The target is a structural protein from Fremauxvirus.

Target sequence: MAEDTTKILDEVKSGIGFSSTISENDVSFDGDLIPIIDGCLGELYQKGVGTPYPNRLMKNKRLTWDTFFGSDETHDRSDAILYVITKTKILFDPPLPATMNAMIEASREALWRAGVEFDIL

Starting nanobody, numbered sequentially along the chain: EVQLVESGGGLVQPGGSLRLSCAASGRTSDVINMGWFRQAPGKGRELVASIAVAYGRTYYPDSVEGRFTISRDNAKRMVYLQMNSLRAEDTAVYYCAALELDSDFELKDYWGQGTQVTVSS

This is the structural model for those sequences.
């Protein structure tokens, strides 16, 4: 139930900590973030989650979750979104070694759970 | 895969400065973090500086904070360690390291051959 104004890029920035350390209006990292997030969206699609190219940030920086998932209202999106946020955090600003393996496992598990969720008929 | 070659080591007096360089080559697109480790005779290898490749966040342990600075030049695929106010206890072999996260969520590290830093009167 994402609203029309909920952009993937904005939500991922918030989830990786931009609101606490970097202004959400700061676009200086978009060039680094967009390829990372698009990679995550492509991986979701390969697991049967979401829609194919061209529903990617490289084509539309204002892409919303609703557009990426299509009109699918029957599946819980939370694990897919968690995967994108955690994987982007790891790739963009990797945590210290003590936290690294736990975050990788959380992201791996989220991707797996998203694939299972969207496979339910 | 990733090859790392250090340079810039040598003999320096206490209180002096030295700048280490690390040239990265090969397939570096999946490298998420780079850093410098050191190993003194009879001791384990310890982290002295790291930098997130995309975001640029740096980390230093207390033993070198304020004296060592890590930086990166993307265009030249270089990582540097500026070492100031050197002390005898900084004597060690210094290693450049790179951390890769592959598409299977597996971490891999790569190491240079090391460069000797000796701080002596």
């Amino acid at each position: 139930m994402a609203e029309d104004t909920t952009k993937i890029l904005d939500e991922v920035k918030s989830g990786i900590g931009f609101s606490s350390t970097i202004s959400e209006n700061d676009v200086s990292f978009d060039g680094d973030l967009i390829p990372i997030i698009d990679g995550c969206l492509g991986e979701l699609y390969q697991k049967g989650v979401g829609t194919p190219y061209p529903n990617r940030l490289m084509k539309n920086k204002r892409l919303t979750w609703d557009t990426f998932f299509g009109s699918d209202e029957t599946h819980d999106r939370s694990d897919a979104i968690l995967y994108v946020i955690t994987k982007t955090k790891i790739l963009f600003d990797p945590p210290l070694p003590a936290t690294m393996n736990a975050m990788i496992e959380a992201s791996r598990e989220a991707l797996w759970r998203a694939g299972v969720e969207f496979d339910i008929l | 895969e990733v090859q790392l070659v250090e340079s810039g080591g040598g003999l320096v007096q206490p209180g002096g400065s030295l700048r280490l360089s690390c040239a990265a080559s090969g397939r570096t697109s999946d490298v998420i973090n780079m850093g410098w480790f050191r190993q003194a005779p009879g001791k384990g290898r310890e982290l002295v500086a790291s930098i997130a490749v995309a975001y640029g966040r740096t980390y230093y342990p207390d033993s070198v904070e304020g004296r060592f600075t890590i930086s990166r030049d993307n265009a030249k695929r270089m990582v540097y360690l500026q070492m100031n106010s050197l002390r005898a206890e900084d004597t060690a072999v210094y290693y450049c390291a790179a951390l890769e996260l592959d598409s299977d969520f597996e971490l891999k590290d790569y190491w240079g051959q090391g460069t000797q830093v000796t701080v002596s009167s």

Every structure and binding verdict here comes from computation, not from experiment.

## Mutant 1

What do N33T, F105N and L107F do to the starting nanobody, our first baseline? In CDR1, N33 grazes the target's P94. In CDR3, F105 lies against target residues Y83, K87, I104, S107, R108 and L111, and L107 touches I104.

The mutant is predicted to bind far worse, with no reliable pose. Small, polar asparagine may cover that broad patch poorly.

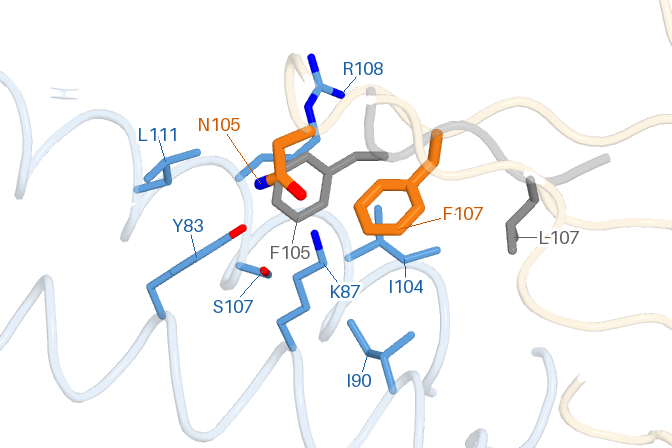
F105N and L107F near the target's Y83, I104 and R108, with old side chains gray, new ones orange and target residues blue. In every panel, a dashed line is a polar contact in that particular model; the text counts only contacts that most of the models share.

## Mutant 2

How do Y55E, Y59R and L101N fare? In CDR2, Y55 meets the target's I22, F29, F92 and D93, and Y59 brushes L96. CDR3's L101 rests on the target's L91 and I104.

Predicted binding is much worse, and the model finds no convincing placement. Polar side chains at 55 and 101 probably suit their largely hydrophobic partners badly.

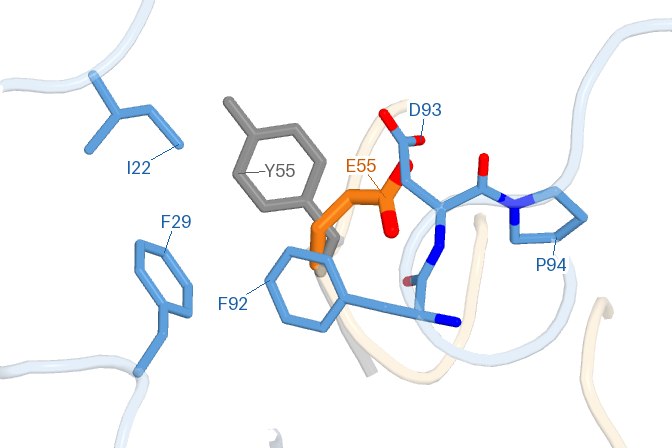
Y55E, overlaid on the baseline's pose, near the target's F29, F92 and D93.

## Mutant 3

What follows from N33L, A54L and L101F? N33 skims the target's P94, CDR2's A54 touches F92, and L101 contacts L91 and I104.

This mutant is predicted to bind better and becomes the baseline. L33 settles against the target's P94, L54 keeps F92, and F101 adds I90. The binder's L99 and L107 also reach the target's M100. Fuller hydrophobic coverage likely helps, though no single change can take the credit.

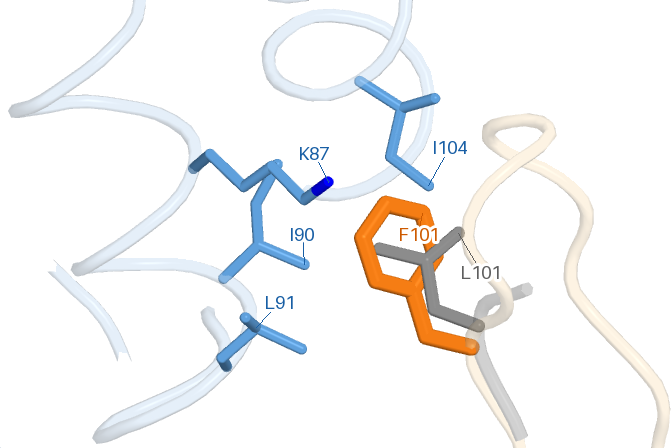
L101F beside the target's I90, L91 and I104.

## Mutant 4

What about S103D, F105W and L107R, all in CDR3? S103 hardly reaches the target's K87, F105 spans the patch from Y83 to L111, and L107 lies on M100 and I104.

Predicted binding is better, so these changes join the baseline. D103 has no lasting contact, while W105 picks up the target's K87 and lets go of L111. R107 lies along the target's P97 and M100, hydrogen-bonding to N101 and the P97 backbone. Those bonds may anchor the loop, and CDR1 gains contacts too.

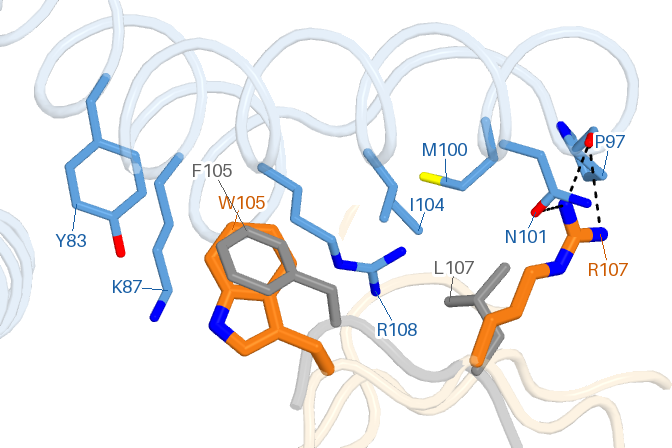
F105W and L107R among the target's K87, P97, M100 and N101.

## Mutant 5

What happens with L54P, Y55I and F101E? L54 touches the target's F92, Y55 makes a backbone-to-backbone hydrogen bond with it, and F101 covers I90, L91 and I104.

The prediction is far worse binding, without a dependable pose. Proline could distort the backbone next to that bond, and glutamate would put a charge against hydrophobic side chains.

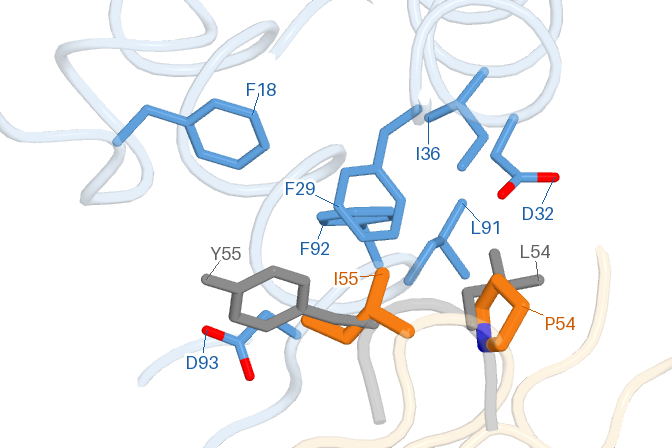
Y55I and L54P, overlaid on the baseline's pose, near the target's F29 and F92.

## Mutant 6

Where do R57H, W105M and R107Y lead? CDR2's R57 forms a salt bridge with the target's D93, W105 covers the patch around I104, and R107 bonds to P97 and N101.

They are predicted to make binding much worse. H57 trades the salt bridge for a hydrogen bond, and M105 loses the target's Y83 and I104. Y107 keeps the bond to the target's N101 but not to P97. These losses may add up.

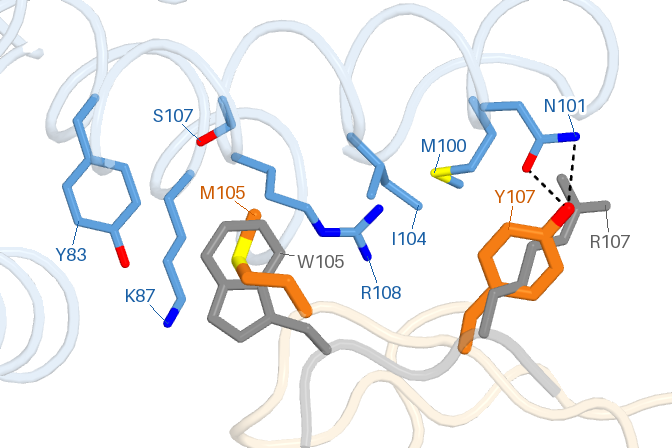
W105M and R107Y near the target's Y83, N101 and I104.

## Mutant 7

How does the binder respond to L54P, W105F and R107L? L54 sits on the target's F92, W105 on the I104 patch, and R107 on P97 and M100.

It is predicted to bind far worse, and no trustworthy pose emerges. Leucine cannot make arginine's side-chain hydrogen bonds, but F105 and L107 both served in earlier baselines, which casts suspicion on the proline.

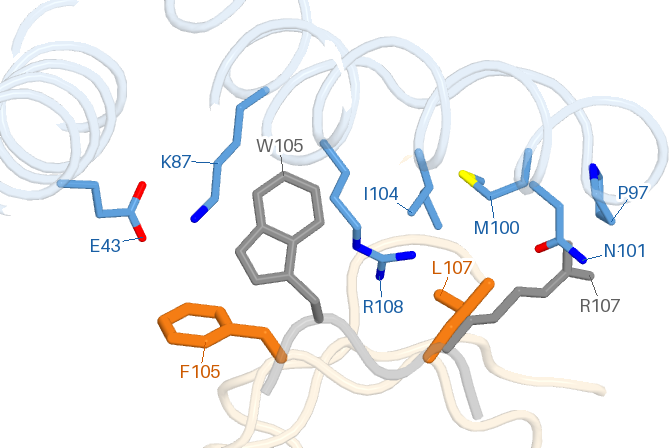
W105F and R107L, overlaid on the baseline's pose, near the target's P97, N101 and I104.

## Mutant 8

What comes of L33D, Y55E and F101L? L33 contacts the target's P94 and P97, Y55 meets F29, F92 and D93, and F101 covers I90, L91 and I104.

Much worse binding is predicted. D33 loses the target's P97, and L101 loses I90. E55 retains the backbone bond but leaves the target's F29 and sits near the like-charged D93, which probably repels it.

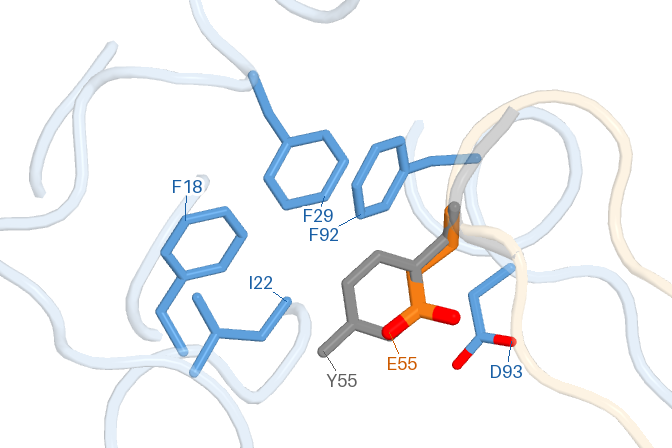
Y55E beside the target's I22, F29, F92 and D93.

## Mutant 9

What is the effect of I32S, Y55S and R107A? CDR1's I32 nestles among the target's I90, L91, P94 and M100, while Y55 lies on F29 and F92 and R107 bonds to P97 and N101.

The mutant is expected to bind far worse and lacks a credible pose. Shrinking all three side chains likely strips contact from every CDR at once.

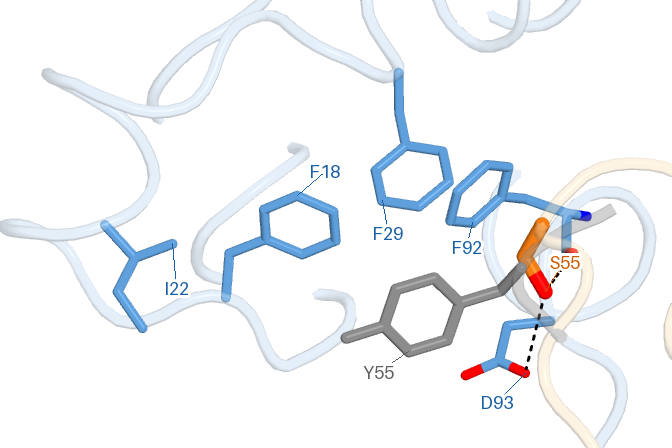
Y55S near the target's F29, F92 and D93.

## Mutant 10

How do I32R, L33H and F101Y compare? I32 and F101 share the target's I90 and L91, and L33 rests on P94 and P97.

Predicted binding is far worse, with the placement left uncertain. Each change brings a polar group to a hydrophobic surface, where shedding water may be costly.

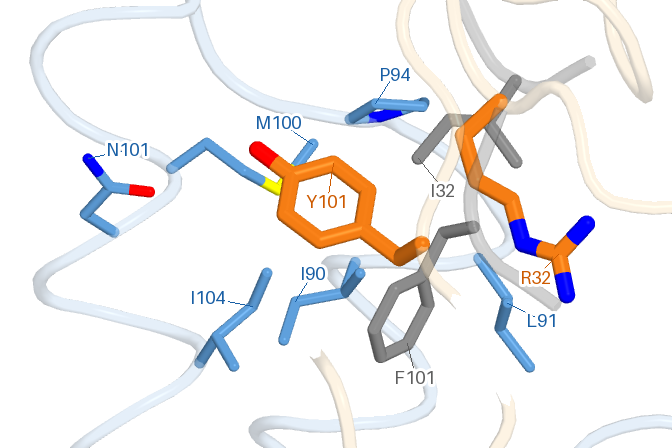
F101Y and I32R near the target's I90, L91 and M100.

## Mutant 11

What do I32Y, L54F and Y55K bring? I32 touches the target's I90, L91, P94 and M100, L54 touches F92, and Y55 meets F29, F92 and D93.

The result is much worse predicted binding. F54 adds the target's D32 and I36, and K55 forms a salt bridge with D93 but loses F29. Y32 gives up the target's I90 and M100. The new contacts apparently cannot replace the lost hydrophobic fit.

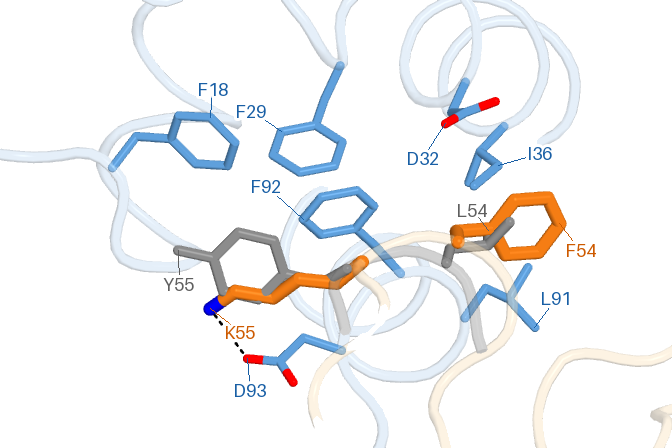
Y55K and L54F around the target's D32, I36, F92 and D93.

## Mutant 12

What happens after L33G, S50D and R57L? L33 lies on the target's P94 and P97, CDR2's S50 grazes L96, and R57 pairs with D93.

The model predicts far worse binding and gives no clear pose. Glycine removes a hydrophobic side chain, leucine cannot form a salt bridge, and aspartate brings charge near the target's L96. Any of these could contribute.

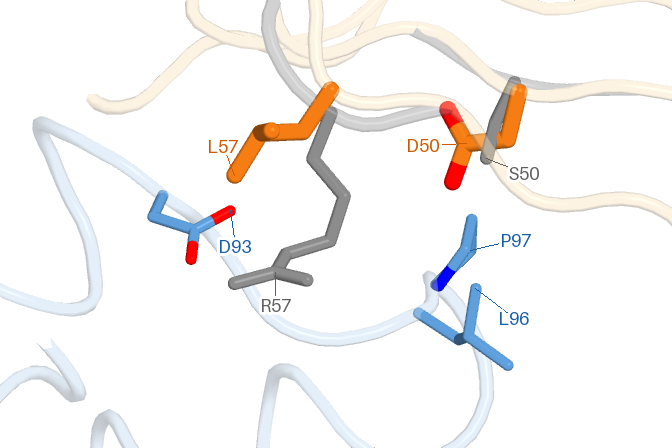
R57L and S50D, overlaid on the baseline's pose, near the target's D93 and L96.

## Mutant 13

Where do A52S, L99Y and W105R leave the design? CDR2's A52 touches the target's P94, CDR3's L99 touches P97 and M100, and W105 covers the I104 patch.

Predicted binding is about the same, and the baseline stays. S52 keeps the target's P94, and Y99 keeps only P97. R105 loses the ring's packing but preserves a backbone hydrogen bond to the target's R108. Elsewhere, L33 gains the target's M100 and F101 gains K87, but the contacts do not fully explain this tolerance.

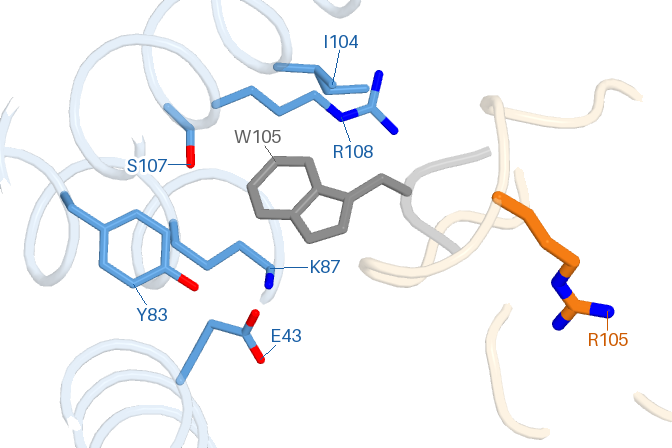
W105R near the target's Y83, I104 and R108.

## Mutant 14

How do L33I, Y55T and L99F perform? L33 contacts the target's P94 and P97, Y55 meets F29, F92 and D93, and L99 contacts P97 and M100.

Together they are predicted to bind much worse. I33 loses the target's P97, and F99 loses M100. T55 hydrogen-bonds to the target's D93 but drops both F29 and the backbone bond to F92, plausibly loosening CDR2.

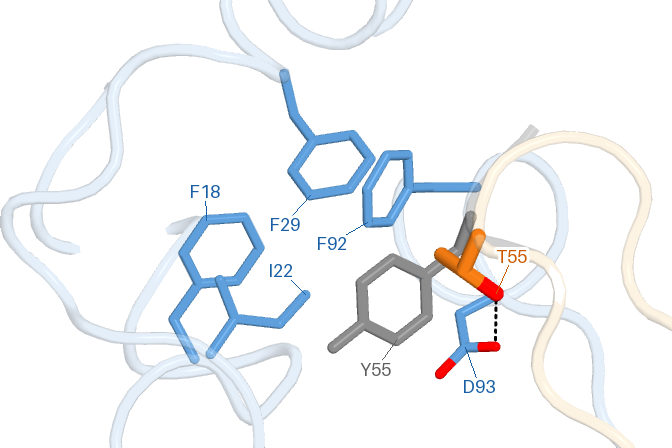
Y55T beside the target's F29, F92 and D93.

## Mutant 15

What results from Y55S, W105F and R107L? Y55 lies on the target's F29 and F92, W105 spans the I104 patch, and R107 bonds to P97 and N101.

Binding is predicted to be far worse. S55 keeps the backbone bond yet misses the target's F29, suggesting that the ring matters too. F105 loses the target's Y83 and S107, and L107 touches only I104, without either hydrogen bond.

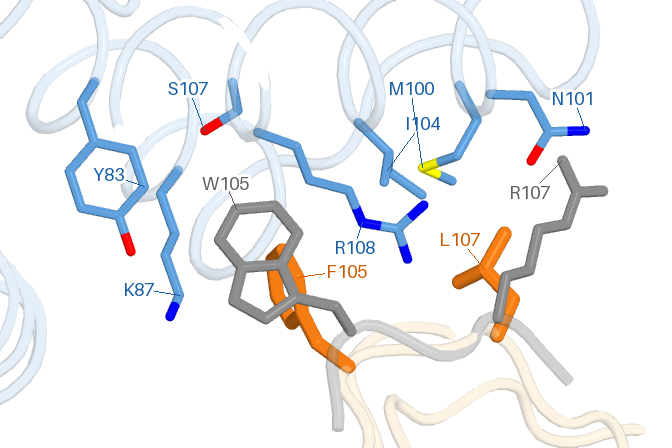
W105F and R107L near the target's Y83, N101 and I104.

## Mutant 16

What do S50R, F101Y and R107F do? S50 brushes the target's L96, F101 covers I90, L91 and I104, and R107 bonds to P97 and N101.

The mutant is predicted to bind much worse, with no settled pose. Arginine may crowd position 50, tyrosine adds a hydroxyl at a hydrophobic site, and phenylalanine's ring cannot reproduce R107's bonds.

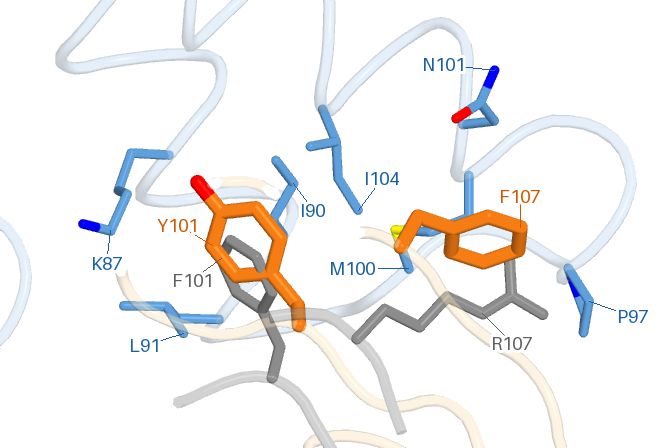
R107F and F101Y near the target's L91, P97, N101 and I104.

## What the target wants

The best design is mutant 4, carrying N33L, A54L, L101F, S103D, F105W and L107R. It has a confidently modelled interface and is predicted to bind far better than the start.

Final sequence: EVQLVESGGGLVQPGGSLRLSCAASGRTSDVILMGWFRQAPGKGRELVASIAVLYGRTYYPDSVEGRFTISRDNAKRMVYLQMNSLRAEDTAVYYCAALEFDDDWERKDYWGQGTQVTVSS

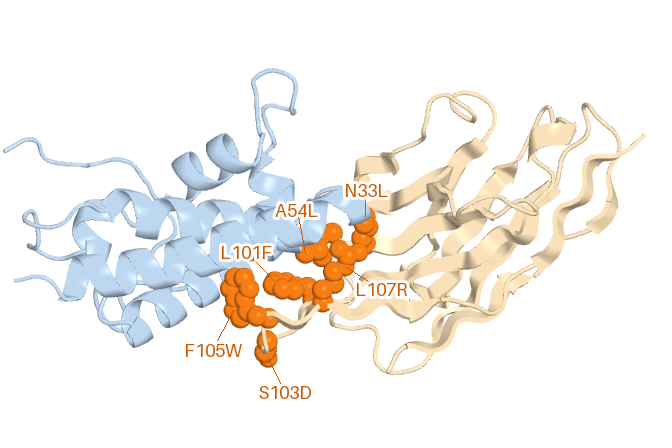
The final complex, with the target pale blue, the binder pale orange and side chains that differ from the start as orange spheres.

The predictions favor a hydrophobic center, with the binder's I32, L33, L99 and F101 covering the target's I90, L91, P94, P97, M100 and I104. In CDR2, they favor leucine at 54 and tyrosine at 55 against the target's F92, with the tyrosine also reaching F29, and arginine at 57 to pair with D93. In CDR3, arginine at 107 supplies hydrogen bonds to the target's P97 and N101. Tryptophan at 105 covers a broad patch, although one mutant tolerates arginine there.

They disfavor polar or charged side chains at 32 and 101, proline at 54, and replacing Y55, R57 or R107. Since every mutant combines three changes, these preferences are inferences rather than isolated effects.